# Editing an antibody Fv against L-rhamnose mutarotase

The target was L-rhamnose mutarotase from Actinomycetes, an enzyme that interconverts the anomers of rhamnose. The site was a largely hydrophobic pocket between helices and strands, bordered by loops and acidic side chains. All structures and binding effects described here came from prediction, not measurement.

Target sequence: MTRYCFQLQVRPDRIDEYVEAHAAVWPDMVAALADTGWHNYSLFLRRDGLLIGYVESDDLAAAQRAMAATEVNERWQAAMGGFFEDLDVPPDEGFLLLDEVFHLEDQLPATHPASTRSTPSSTSRTKDPS

Starting Fv: VH: QVQLVESGGGVVQPGRSLRLSCAASGFTFSHYDMHWVRQAPGKGLEWVAVIMQDPSSIYYADSVKGRFTISRDNSKNTLYLQMNSLRAEDTAVYYCARARQLHIFVPGAIDIWGQGTMVTVSS VL: DIQMTQSPSTLSASVGDRVTITCRASQSVSSYVAWYQQKPGKAPKLLIYKASNLRSGVPLRFSGSGSGTEFTLTISSLQPDDFATYYCQQYLGDWTFGQGTKVEIK

Predicted complex (target, then binder):
């Protein structure tokens, strides 16, 4: 399972609304996430609206398409009032995957008591410096 | 301001290879999924390949699988298409295109296209 | 493969006409359909994304609708600049295009 991290921007005037919507996510939305390959999925929000997501997946692109195709996600996006529907946002406010630059278990010696083989990150599969 | 400029097209014989390049400017290249789309003379648009922001996520049309390889070099803001074992039916204008996801659950439509480079495969 | 069947193939119309172009997916693509305009010798241009969202800078006479398998592009009052070929594309998976609709002057 590979580790992924992403960022988005929540408009400052809609932060409280966004937080309230995630306090008790619909049970069938939660089930759809679990069923479409999203593991250890967390959202973190900075006061100015920077949203950081962390998730583990065997194939993130496949999980994204499977989730996007569900009826519950369509209902969820409608209920969320289109937080992220505008194609013409500034470049730094759009969806962005972030590179992993450090994972502790990758650098632990095999003799260390806490050492385990870590799963590859998404960044370990790319050769392009960005 | 935002530009995609394709190059590397030309006339080649069947069975030969060509490498297309697409130079991107005016935006942060590494933040976008990148596509190749082709159009045979007088015909419609045909999707060819995509390489995602995560460049290990690559997909091909069935008509080109095993013959074409898409790649990107984010340090050079350049997208590539390596075309091997070319056939007459590969004759087309090849467009470089970018797409932007709106959310982790919302796939991205193509929003900007290059002007294309012509590839002609003939004896 | 998700197939997109676009109709009509060719449409003759006059300035001021209401023009409707349809696109049918072989399986549900939710709302993930885009519409493109292409003029001869030019690259395609995005008009509409996610079935009904008008791209910034596209005239308001263009509109899109649909979900699931049936999608429509409408030009409410055709203008001279609108004579072009139009393509639908699904982008849920496979990124397949419709065959195109050429809108010609009557």
């Amino acid at each position: 399972m590979t580790r992924y991290c992403f960022q988005l921007q929540v408009r400052p005037d809609r932060i409280d609304e966004y937080v309230e919507a995630h306090a008790a996510v619909w049970p069938d939305m939660v089930a759809a996430l679990a069923d479409t390959g999203w593991h250890n999925y967390s959202l973190f929000l900075r006061r100015d609206g920077l949203l950081i997501g962390y998730v583990e997946s065997d194939d993130l692109a496949a999980a994204q398409r499977a989730m996007a195709a569900t009826e519950v996600n369509e209902r969820w996006q409608a209920a969320m009032g289109g937080f992220f529907e505008d194609l013409d946002v500034p470049p730094d406010e759009g969806f962005l995957l972030l590179d992993e630059v450090f994972h502790l278990e990758d650098q632990l010696p095999a003799t260390h008591p806490a050492s385990t083989r870590s799963t590859p990150s998404s960044t370990s599969r790319t050769k392009d410096p960005s | 301001q935002v530009q995609l400029v394709e190059s590397g097209g030309g006339v080649v014989q069947p069975g030969r290879s060509l490498r297309l390049s697409c130079a991107a400017s005016g935006f942060t290249f590494s933040h976008y999924d990148m596509h190749w789309v082709r159009q045979a003379p007088g015909k419609g648009l045909e999707w060819v390949a995509v390489i995602m922001q995560d460049p290990s996520s690559i997909y091909y049309a069935d008509s080109v699988k095993g013959r074409f390889t898409i790649s990107r070099d984010n340090s050079k803001n350049t997208l590539y298409l390596q075309m091997n074992s070319l056939r007459a039916e590969d004759t087309a204008v090849y467009y470089c295109a970018r797409a932007r996801q709106l959310h982790i659950f919302v796939p991205g439509a193509i929003d900007i296209w290059g002007q294309g480079t012509m590839v002609t495969v003939s004896s | 493969d998700i197939q997109m069947t676009q109709s009509p193939s060719t449409l003759s119309a006059s300035v001021g006409d209401r023009v409707t172009i349809t696109c049918r997916a072989s399986q549900s693509v939710s709302s993930y359909v885009a519409w493109y305009q292409q003029k001869p010798g030019k690259a395609p241009k995005l008009l509409i994304y996610k079935a009904s969202n008008l791209r910034s800078g596209v005239p308001l006479r263009f509109s899109g609708s649909g979900s699931g398998t049936e999608f429509t592009l409408t030009i409410s009052s055709l203008q001279p600049d609108d004579f072009a070929t139009y393509y639908c594309q699904q982008y849920l998976g496979d990124w397949t295009f419709g065959q195109g609709t050429k809108v010609e002057i009557k």

Numbering runs sequentially along each chain. Binder residues are marked VH or VL; unmarked residues belong to the target. Each step modified the parent sequence, the best design up to that point.

## Step 1: VL Ser30Lys

VL Ser30, in CDR-L1, grazed Ala68 and Glu74. With lysine there, the design ranked better and became the parent sequence. The lysine lay against Ala69 and Glu74, hydrogen-bonded to the Ala69 backbone and formed a salt bridge with Glu71. A long, positive side chain probably suited this acidic rim.

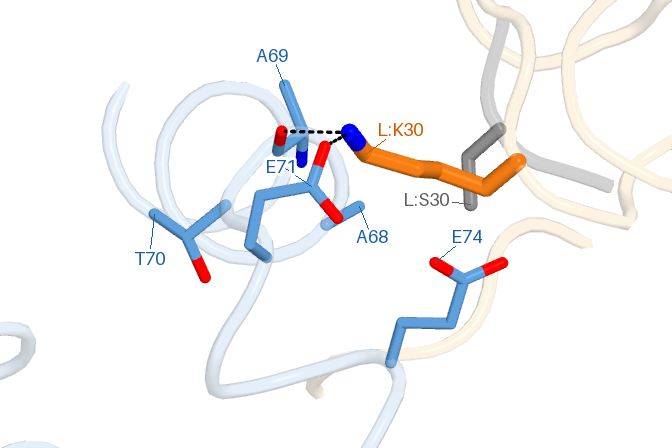
VL Ser30Lys near Ala69, Glu71 and Glu74, with the old side chain gray, the new one orange and target residues blue. Throughout, dashed lines are the polar contacts of just the one model drawn; the description keeps to bonds found in a majority of the models.

## Step 2: VH Gln53Trp and Arg100Val

VH Gln53, in CDR-H2, hydrogen-bonded to the backbone of Phe95 and Leu97, while VH Arg100, in CDR-H3, brushed Leu87, Pro91 and Gly94. The pair was inferior by the score. Tryptophan rested against Tyr4, Leu60 and Leu97, and valine against Leu87, but these hydrophobic contacts may not have repaid the lost hydrogen bonds.

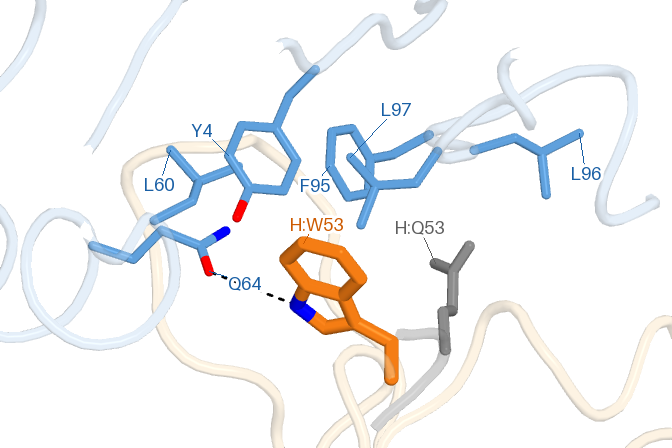
VH Gln53Trp beside Tyr4, Leu60, Phe95 and Leu97.

## Step 3: VH His31Asn, Pro55Glu and Val106Glu

VH His31 touched Leu96, VH Val106 touched Gln77, and VH Pro55 had no stable contact. Together the edits were predicted to be harmless but no help, and were not kept. Each replacement repeated its predecessor's contact or lack of one, and neither glutamate found a charged partner.

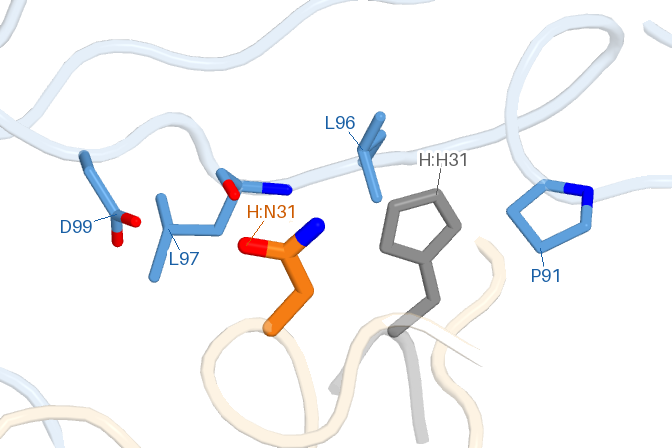
VH His31Asn near Leu96 and Leu97.

## Step 4: VH Asp111Leu and VL Tyr49Phe

VH Asp111 only skimmed Leu87, whereas the framework residue VL Tyr49 lay against it and hydrogen-bonded to its backbone. This variant ranked worse. Neither new residue held a contact. Phenylalanine lacks the tyrosine hydroxyl, a plausible cause, although the two edits were not separated.

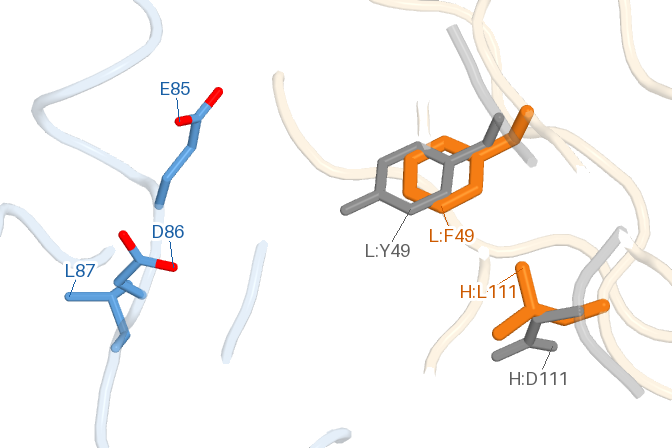
VL Tyr49Phe and VH Asp111Leu near Glu85, Asp86 and Leu87.

## Step 5: VH Phe105Pro and VL Ser31Tyr

VH Phe105, in CDR-H3, sat among Met29, Leu33, Trp38, Tyr41 and Met67, its backbone bonded to Asn73. VL Ser31 grazed Glu74. The combination was predicted to be harmful. Tyrosine leaned on Glu74, but proline reached only Trp38, Gln64 and Met67. The backbone bonds to Asn73 and from VH Ile104 to Gln64 disappeared, suggesting an underfilled pocket and a disturbed loop.

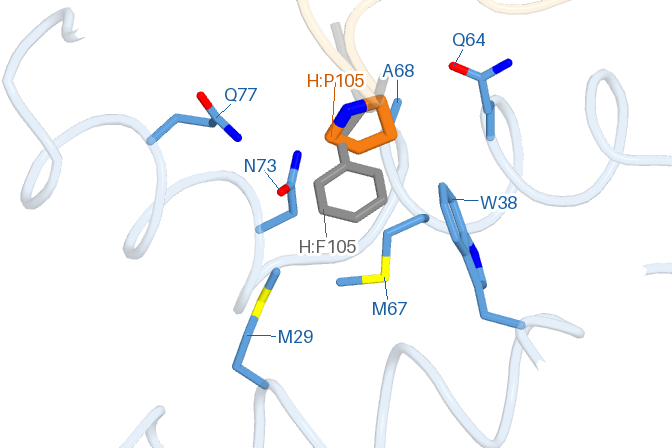
VH Phe105Pro among Met29, Trp38, Met67 and Asn73.

## Step 6: VH Phe105Arg and VL Tyr49Lys

These edits replaced the ring in the pocket and the tyrosine against Leu87. The result was far inferior by the score. No reliable binding arrangement emerged, so the new contacts were unknown. Burying a charge among hydrophobic residues would probably be costly, though either edit could have contributed.

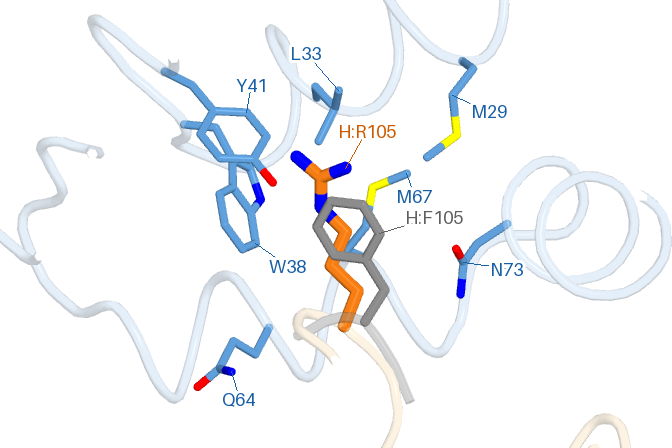
VH Phe105Arg, laid onto the parent's pose, among Met29, Leu33, Trp38 and Met67.

## Step 7: VH Pro107Ala and VL Tyr49Glu

VH Pro107 rested on Ala68, and VL Tyr49 on Leu87. The design ranked worse than the parent sequence. Neither replacement kept a contact, and VH Leu102 lost Asp86 and Leu87, although CDR-H1 gained Asp92. As with phenylalanine, losing the tyrosine's hold on Leu87 may have mattered.

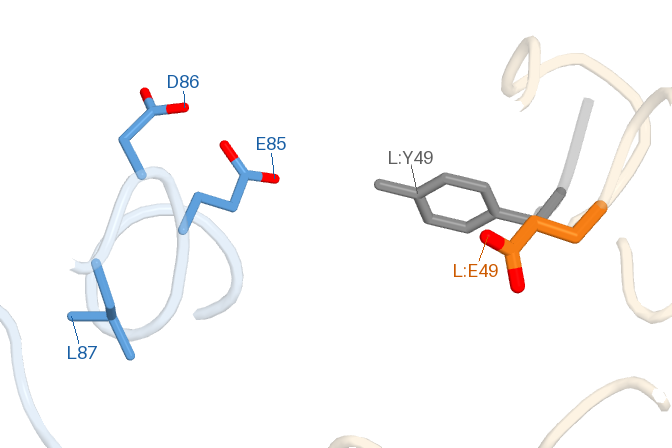
VL Tyr49Glu beside Glu85, Asp86 and Leu87.

## Step 8: VH Gln101Pro and His103Glu

In CDR-H3, VH Gln101 hydrogen-bonded to Gln64 and met Phe95 through packing and a backbone bond. VH His103 touched Leu8 and Phe84. The pair was superior by the score and was carried forward. Proline retained both Phe95 contacts and glutamate kept only Phe84, while CDR-H2 gained contacts with Asp59 and Ala61. Proline may have stiffened the loop, but neither edit was tested alone.

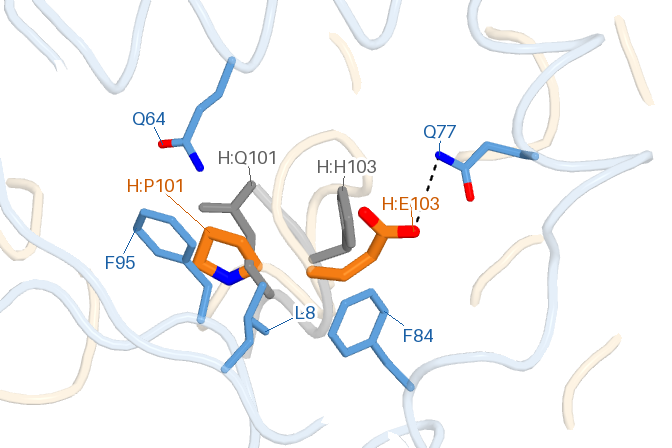
VH Gln101Pro and His103Glu near Leu8, Gln64, Phe84 and Phe95.

## Step 9: VH Arg98Lys and Phe105Val

VH Arg98 had no lasting target contact, while VH Phe105 occupied the pocket. These edits were predicted to be very harmful. Lysine likewise stayed clear of the target. Valine kept Trp38, Met67 and Asn73 but lost Met29 and Leu33, and CDR-H2 lost contacts with Tyr4 and Leu97. Valine was probably too short, though an indirect effect of lysine remained possible.

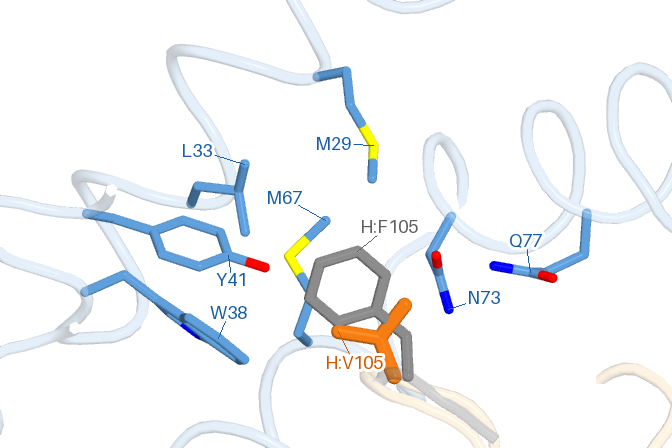
VH Phe105Val among Met29, Leu33, Trp38 and Met67.

## Step 10: VH His31Asn and VL Arg55Gln

VH His31 lay against Leu96, and VL Arg55, in CDR-L2, brushed Asp88. The variant ranked about level, leaving the parent sequence unchanged. Asparagine again preserved the Leu96 contact, while glutamine made none, suggesting that the arginine's contact mattered little.

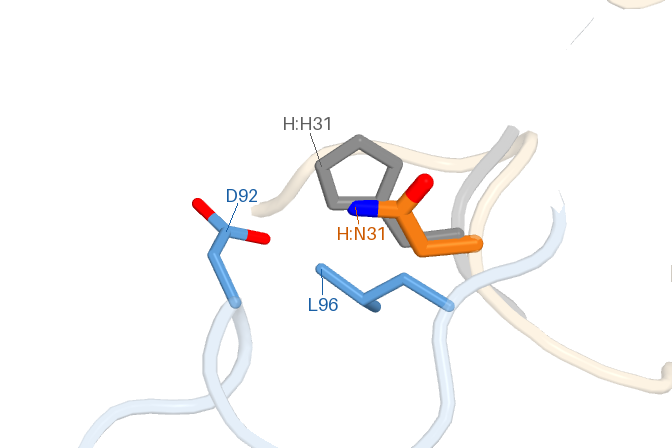
VH His31Asn near Asp92 and Leu96.

## Step 11: VH Ile58Lys, VH Leu102Pro and VL Arg55Gln

VH Ile58 made no stable contact, VH Leu102 touched Leu87, and VL Arg55 skimmed Asp88. The trio was predicted to be helpful, and all three entered the parent sequence. Proline settled against Phe95 and VL Lys50 gained a salt bridge with Glu85, although VH Pro101 lost its backbone bond. The new lysine and glutamine had no steady contacts. Consecutive prolines may have shaped CDR-H3 favorably, but the credit could not be assigned.

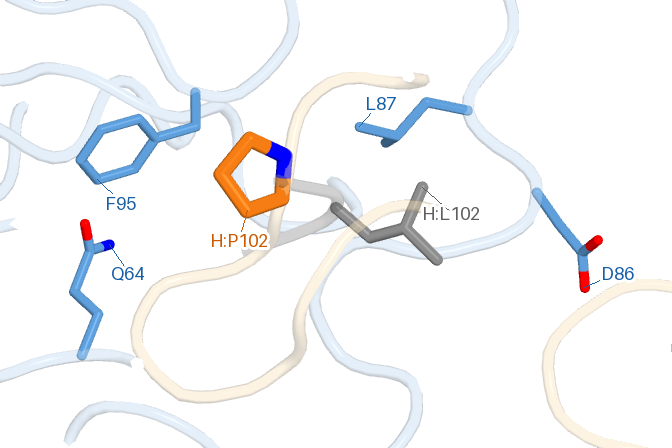
VH Leu102Pro near Leu87 and Phe95.

## Step 12: VH Tyr59Asp

VH Tyr59, in CDR-H2, lay against Arg65 and hydrogen-bonded to the target's Asp59 and the Ala62 backbone. The edit was neutral by the score and was not adopted. Aspartate formed a salt bridge with Arg65, which apparently offset the lost contacts.

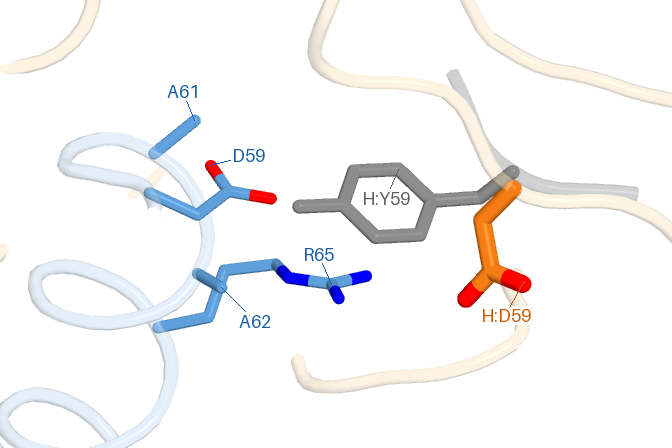
VH Tyr59Asp near the target's Asp59, Ala62 and Arg65.

## Step 13: VH Ser57Glu, Tyr59His and Phe105Ser

VH Ser57 and VH Tyr59 both hydrogen-bonded to the target's Asp59, and VH Phe105 filled the pocket. This design ranked far worse. Its placement on the target was too uncertain to show contacts. Serine could have left the pocket empty, and glutamate could have repelled Asp59.

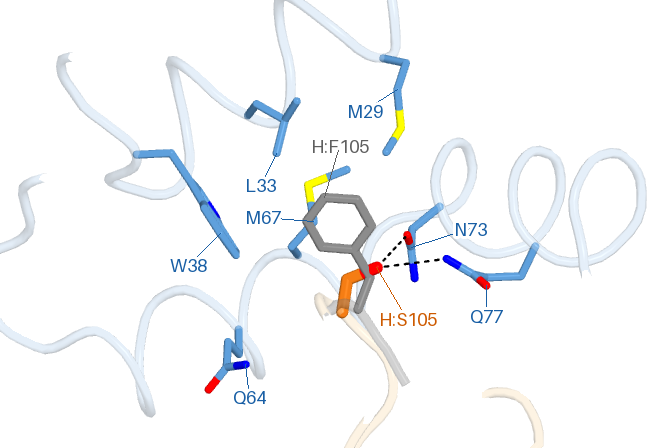
VH Phe105Ser with Met29, Leu33, Trp38 and Met67.

## Step 14: VH Tyr59Asp, Pro102Met and Pro107Thr

VH Tyr59 contacted Asp59, Ala62 and Arg65, VH Pro102 touched Phe95, and VH Pro107 grazed Ala68. The variant proved far inferior by the score. Methionine only brushed Leu8 and Phe95, aspartate and threonine held no contacts, and VH Phe105 lost its bond to Asn73. Since the aspartate alone had been neutral, removing the prolines probably unsettled CDR-H3.

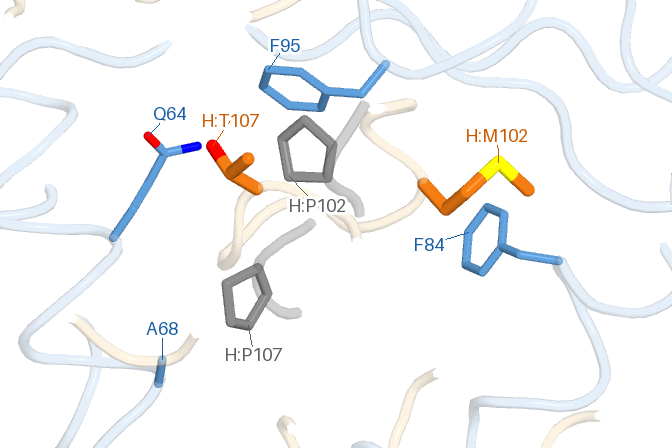
VH Pro102Met and Pro107Thr near Ala68, Phe84 and Phe95.

## The final design and what the target wants

The design from step 11 was the best overall, ranking far better than the start with a confidently predicted interface. It carried VH Ile58Lys, Gln101Pro, Leu102Pro and His103Glu, plus VL Ser30Lys and Arg55Gln.

Final Fv: VH: QVQLVESGGGVVQPGRSLRLSCAASGFTFSHYDMHWVRQAPGKGLEWVAVIMQDPSSKYYADSVKGRFTISRDNSKNTLYLQMNSLRAEDTAVYYCARARPPEIFVPGAIDIWGQGTMVTVSS VL: DIQMTQSPSTLSASVGDRVTITCRASQSVKSYVAWYQQKPGKAPKLLIYKASNLQSGVPLRFSGSGSGTEFTLTISSLQPDDFATYYCQQYLGDWTFGQGTKVEIK

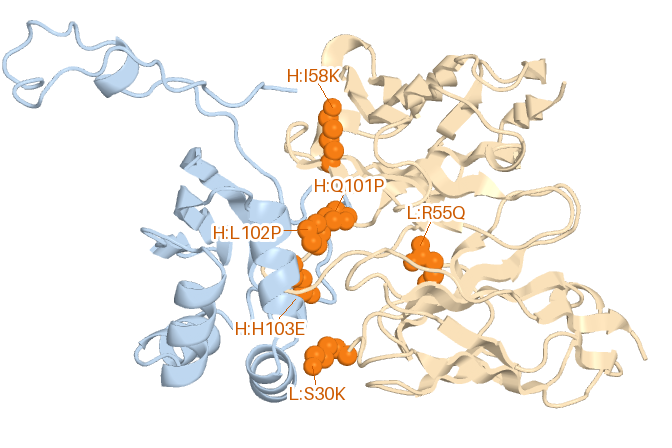
The final complex, with the target pale blue, the binder pale orange and side chains that differ from the start as orange spheres.

The predictions favored a hydrophobic CDR-H3 tip, with VH Ile104 against Phe6, Leu8 and Trp38, and a large aromatic at VH 105 reaching Met29, Leu33 and Met67. Prolines at VH 101, 102 and 107 appeared to support that loop. Around it, the favored pattern was lysine at VL 30 and VL 50 facing the acidic rim, glutamine at VH 53 bonding to the target backbone, and tyrosine at VL 49. VH 31 tolerated asparagine, and VH 59 accepted aspartate as a lone edit.

The predictions argued against small or charged residues at VH 105, replacing VL Tyr49, and removing those prolines, although each warning came from combined edits.